# Designing a nanobody against phosphopantetheinyl transferase

The target is phosphopantetheinyl transferase (holo-ACP synthase) from *Winogradskyella*.

Target sequence: MVGNDIVDIAKAKKDSNWQRPRFLDKLFTGKEQEFIKNSEDKTITVWQLWSMKEAAYKLYVQKHPSRFYAPKQFECVAHASIWKVNYKEFSCYLSIKKTTDYIVSEARLIPHKMTSELVVFKDENLKSQSQVLRDKLSERISKIESISTNSIEFQKSEFDIPIMKFDSKRMNVSLTHHGRFGAFAF

Starting nanobody, numbered sequentially along its chain: QVQLVESGGGLVQAGGSLKVSCAASGRTVRELGTAWFRQAPGKEREFVSGIAIDDFTKYADSVKGRFTISRDNTKNTVSLQMDSLKPEDTAVYYCAARLGWDLLKFGEDEFKYWGQGTQVTVSS

Every structure and binding effect described here is computed, not measured.

## The CDR3 loop and its flank

The interaction made by the W101I variant is predicted to lose much of its strength against the running best, here the starting design. The binder's W101, in CDR3, lies among target W50, K53, Y57, Y69, A70, P71 and F74 and hydrogen-bonds to the backbone of F68. With isoleucine, no reliable bound arrangement emerges. This largely aromatic pocket probably needs the broad indole ring and its hydrogen-bond donor, and isoleucine offers neither.

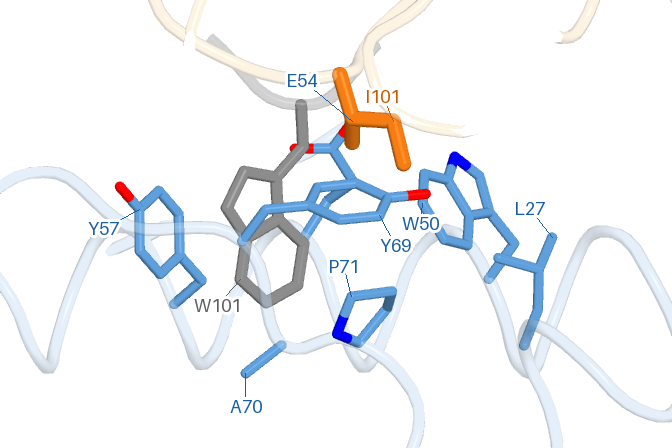
W101I laid onto the earlier design's pose near target W50, Y57, Y69 and P71, with the old side chain gray, the new one orange and target residues blue. Each close-up shows one of several predicted models, with close polar atoms joined by dashes; the text counts only contacts that most of the models share.

The K112R mutant should bind the target about as well as the running best does. The binder's K112 only grazes target S157 and D160, whereas arginine forms a salt bridge with D160 and a hydrogen bond to the S157 backbone. The added contacts bring no evident gain, and lysine stays.

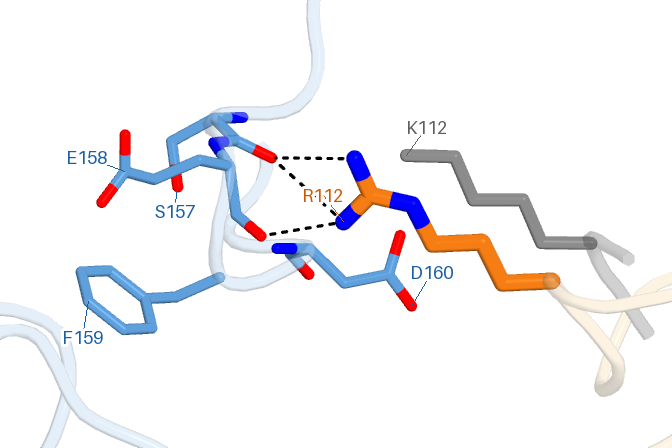
K112R beside target S157 and D160.

Against the target, R27E+K105T makes for a worse binder in the prediction. In CDR1, R27 merely brushes target R67, and glutamate finds no lasting contact. In CDR3, K105 forms a salt bridge with target D5, hydrogen-bonds to T176 and the I6 backbone, and rests against H177 and H178. Threonine retains only H178. The lost lysine network is the likelier cause, although the pairing prevents a firm assignment.

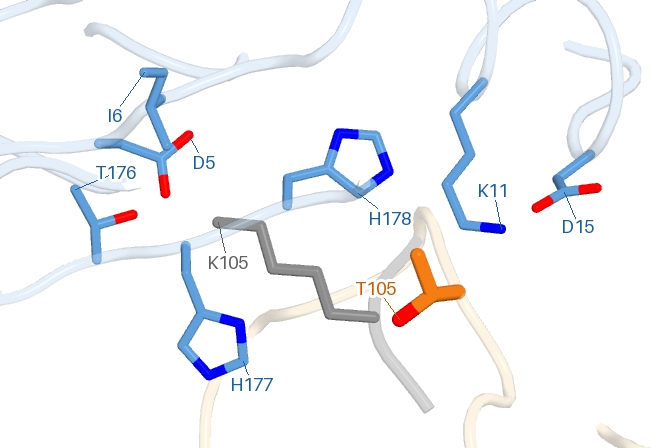
K105T near target D5, I6, T176, H177 and H178.

In this model, W101S+L104W appears to leave the binder far worse at binding the target. Serine removes the ring from the W101 pocket, while tryptophan adds bulk where the binder's L104 nestles among target V7, A12, W47 and H178. The complex can no longer be modelled with confidence. Given W101I, losing the ring may be explanation enough, so the effect of L104W remains unknown.

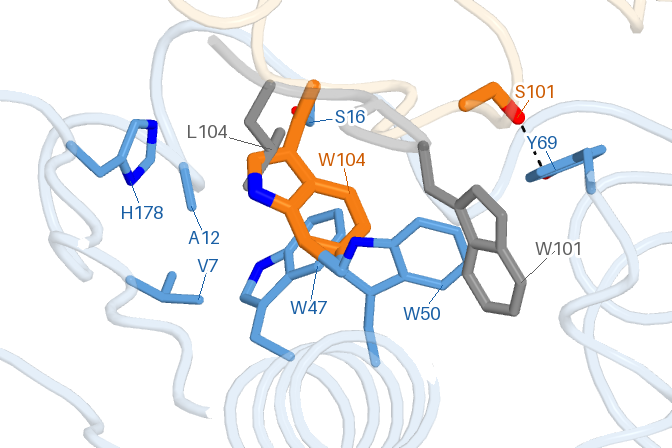
W101S+L104W among target V7, A12, W47, W50, Y69 and H178.

The interaction made by the K105G variant is predicted to be much weaker than that of the running best. Glycine holds no steady contact, giving up the salt bridge to target D5 along with the neighboring hydrogen bonds and packing. This single mutation shows that K105 matters in its own right, probably because its long chain delivers a positive charge to D5, though glycine may also loosen the loop.

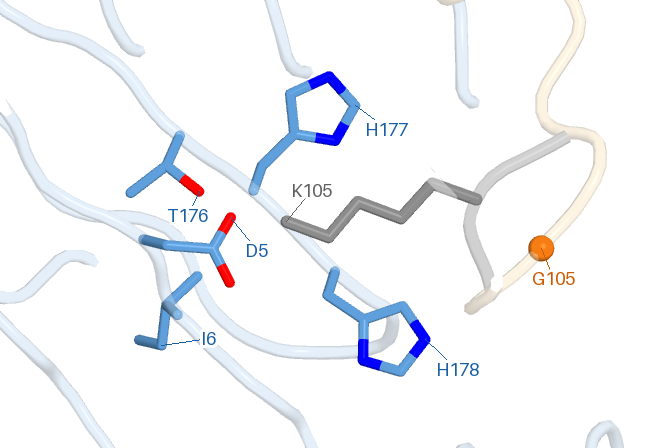
K105G near target D5, I6, T176, H177 and H178.

## CDR2 and the start of CDR3

The D54Y+L99N mutant should bind the target more avidly than the running best. In CDR2, D54 makes a backbone hydrogen bond to target K26, whereas tyrosine lies against K26 and L27, and the binder's nearby F56 gains contact with target F23. In CDR3, asparagine preserves L99's contact with target R67 and adds a hydrogen bond to D160. Better cover of a nonpolar patch and a new polar link could both help, and their shares cannot be separated. Both mutations enter the running best.

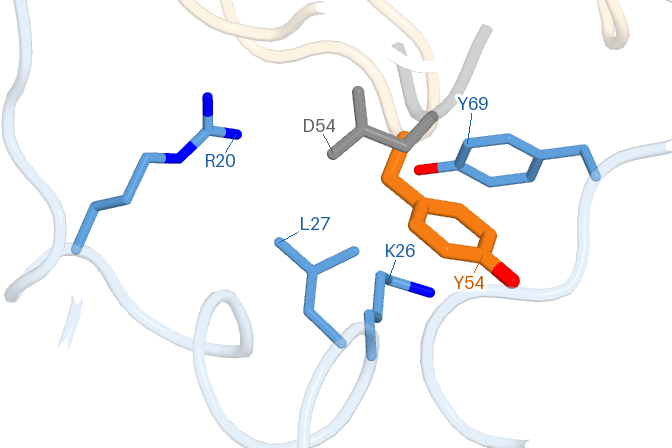
D54Y beside target R20, K26, L27 and Y69.

Against the target, K58R makes for a better predicted binder. The binder's K58, in CDR2, already forms a salt bridge with target D15, despite the like charge of target K11 nearby. Arginine preserves this arrangement and adds a hydrogen bond to the D15 backbone. Its guanidinium group plausibly engages the aspartate more fully, and K58R is carried forward.

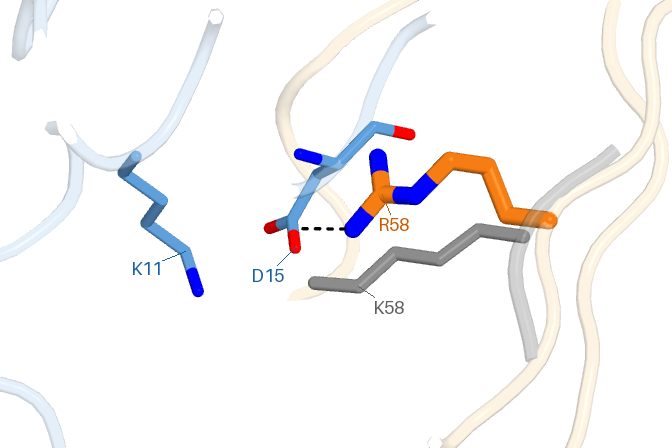
K58R with target K11 and D15.

## The middle and far side of CDR3

In this model, L104F appears to leave the binder worse at binding the target. Phenylalanine touches the same target residues as leucine, V7, A12, W47 and H178, but the binder's F56 loses hold of target R20 and L27. The larger ring may fit this pocket only by shifting the neighboring interface.

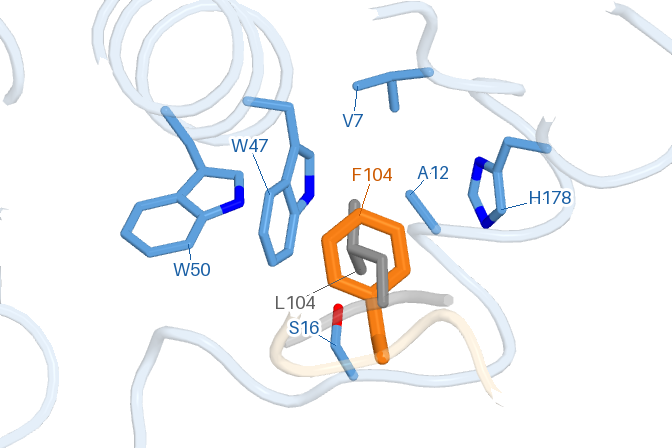
L104F among target V7, A12, W47 and H178.

The interaction made by the G100L+D109L variant is predicted to lose a great deal of strength against the running best. The binder's G100 makes a backbone hydrogen bond to target Y69, which disappears with leucine. Its D109 hydrogen-bonds to target S130 and H177, whereas leucine, whose side chain cannot do so, leans on S128 and Q129. The salt bridge from binder E108 to target K127 also goes. Stripping this polar network is a plausible cause, but either mutation could contribute.

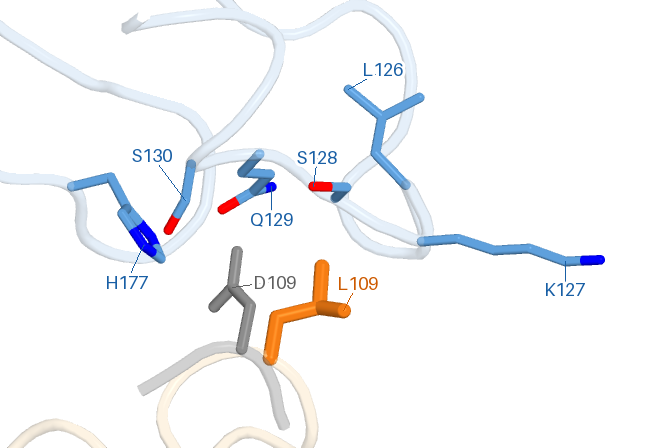
D109L near target K127, S128, Q129, S130 and H177.

The K112R mutant, now made in the updated design, should bind the target much as the running best does. Here the binder's lysine already forms a salt bridge with target D160, and arginine repeats it with some added packing. Either positive side chain seems to serve, and lysine is retained.

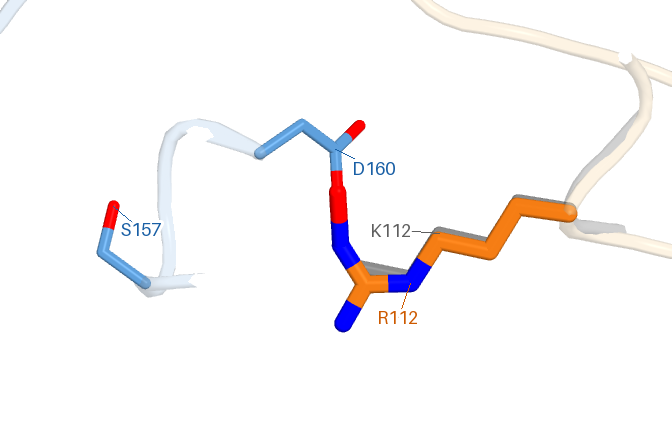
K112R near target S157 and D160.

Against the target, E110Y is expected to make for a better binder. The binder's E110 hydrogen-bonds to target H177. Tyrosine instead bonds to that residue's backbone and also lies against it, while binder K105 gives up its hydrogen bond to target T176. An aromatic ring probably complements the histidine well enough to outweigh that loss. E110Y joins the running best.

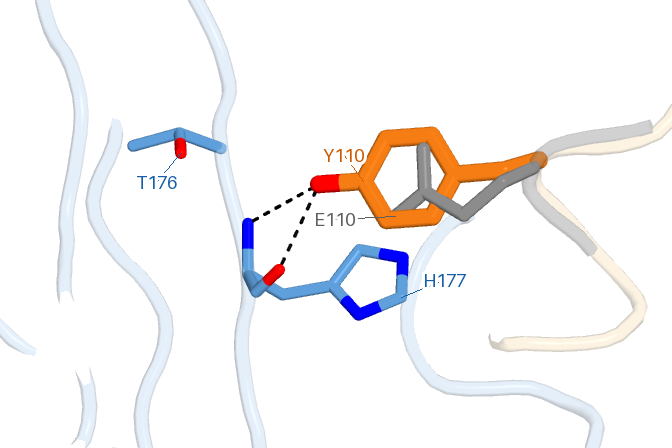
E110Y beside target T176 and H177.

In this model, Y110R appears to leave the binder worse at binding the target. Arginine keeps tyrosine's backbone bond and packing at target H177 and adds a further hydrogen bond to it, and binder K105 regains target T176. These contacts do not explain the decline. One possibility is that a flexible, charged chain costs more to immobilize and desolvate than a ring.

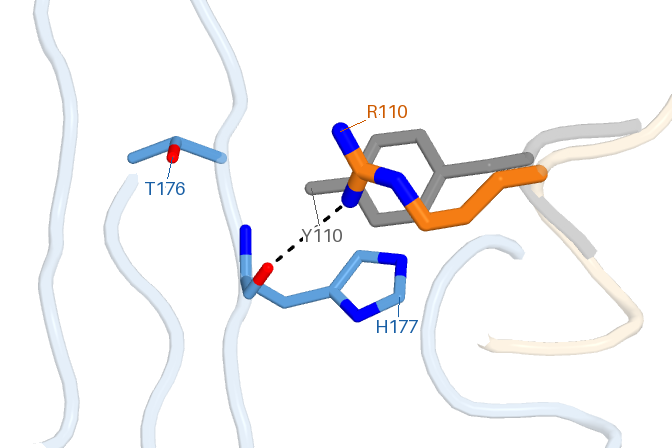
Y110R beside target T176 and H177.

## The tip of CDR3

The interaction made by the L104P variant is predicted to be far weaker than that of the running best. Proline still meets target W47 and H178 but no longer reaches V7 and A12. Binder L103 also loses target W47, and binder F56 loses target R20 and L27. Proline probably underfills the pocket and constrains the loop backbone. Together with L104F, this suggests a site closely matched to leucine.

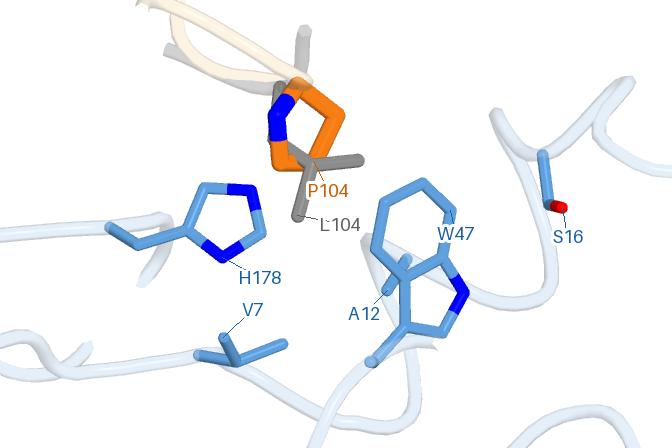
L104P among target V7, A12, W47 and H178.

The D102H mutant should bind the target with about the same avidity as the running best. The binder's D102 has no persistent partner at this stage, whereas histidine rests against target Y69 and makes a backbone hydrogen bond to it. The new contacts yield no clear benefit, so aspartate remains.

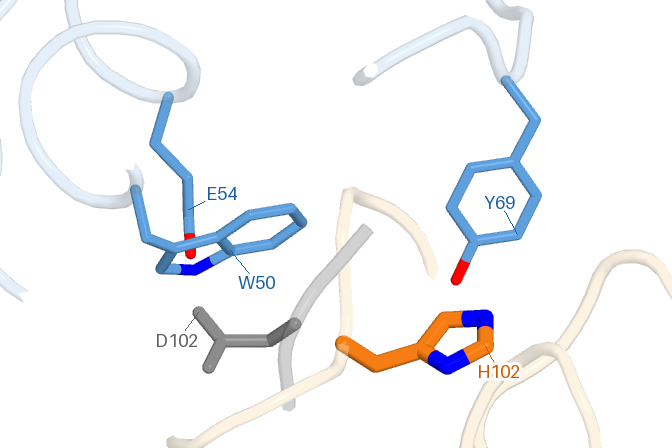
D102H near target W50, E54 and Y69.

Against the target, L103V makes for an essentially unchanged binder in the prediction. Like the binder's L103, valine touches target F23, L27, W47 and W50, although binder W101 loses its contact with W50 and its bond to the F68 backbone. This hydrophobic patch appears to tolerate a smaller branched side chain. With nothing gained, leucine stays.

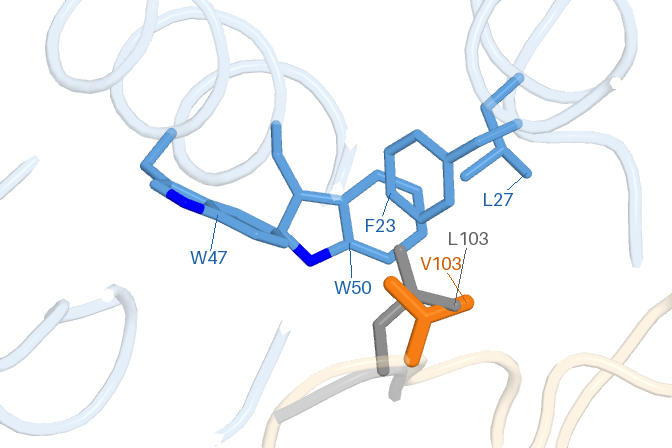
L103V against target F23, L27, W47 and W50.

In this model, L103M+Y110D appears to leave the binder worse at binding the target. Methionine keeps leucine's contacts with target L27 and W50 but loses F23 and W47. Aspartate scarcely reaches target H177, where tyrosine both packs and hydrogen-bonds, and binder D109 loses its bond to H177 as well. Both sites are less well covered, so neither mutation can be singled out.

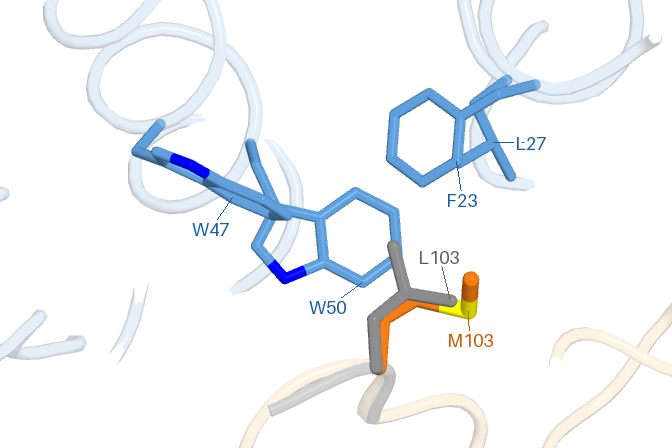
L103M near target F23, L27, W47 and W50.

The interaction made by the G100L+D102K variant is predicted to lose strength against the running best. The binder's G100 only skims target Y69, and this time leucine settles against it. Lysine replaces the unpartnered D102 and brings a positive charge close to the target's own K58, while binder L103 loses target L27. Charge repulsion, or a loop less able to adopt its shape without glycine, could account for the result.

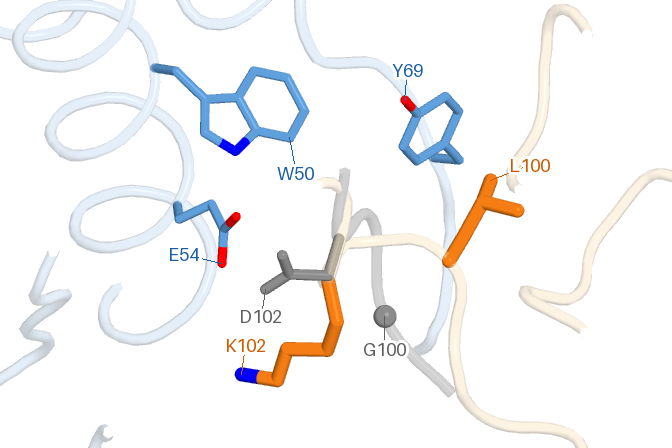
G100L+D102K near target W50, E54 and Y69.

## The resulting design

The best design overall carries D54Y+K58R+L99N+E110Y. It is predicted to bind far better than the starting nanobody, and its interface is modelled with confidence.

Final sequence: QVQLVESGGGLVQAGGSLKVSCAASGRTVRELGTAWFRQAPGKEREFVSGIAIYDFTRYADSVKGRFTISRDNTKNTVSLQMDSLKPEDTAVYYCAARNGWDLLKFGEDYFKYWGQGTQVTVSS

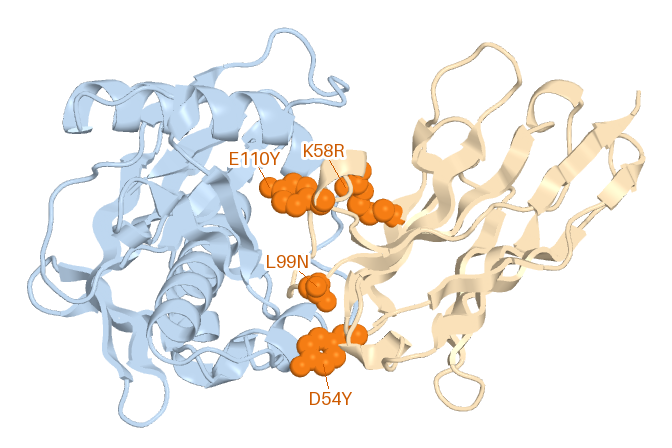
The whole final complex, with the target pale blue, the binder pale orange and the side chains that differ from the start shown as orange spheres.

## What this target wants from a binder

The predictions favor an interface anchored by CDR3. Binder position 101 calls for tryptophan in the pocket around target Y57, Y69 and P71, position 104 for leucine between target V7, A12 and W47, and position 105 for lysine reaching target D5. A branched hydrophobic residue, leucine or valine, suits position 103.

Around that core, the predictions favor arginine at binder position 58 against target D15 and tyrosine at 110 against target H177. Tyrosine at 54 and asparagine at 99 are supported as a pair. Position 112 accepts lysine or arginine, and 102 accepts aspartate or histidine. G100 and D109 are sensible to preserve, although they are changed only in double mutants.

The changes to avoid are shrinking the side chain at binder position 101 or 105, putting phenylalanine or proline at 104, and trading the ring at 110 for a charged group. A positive charge at 102 is also suspect. Extra contacts alone do not ensure stronger predicted binding, and each side chain needs to suit its own site without unsettling its neighbors.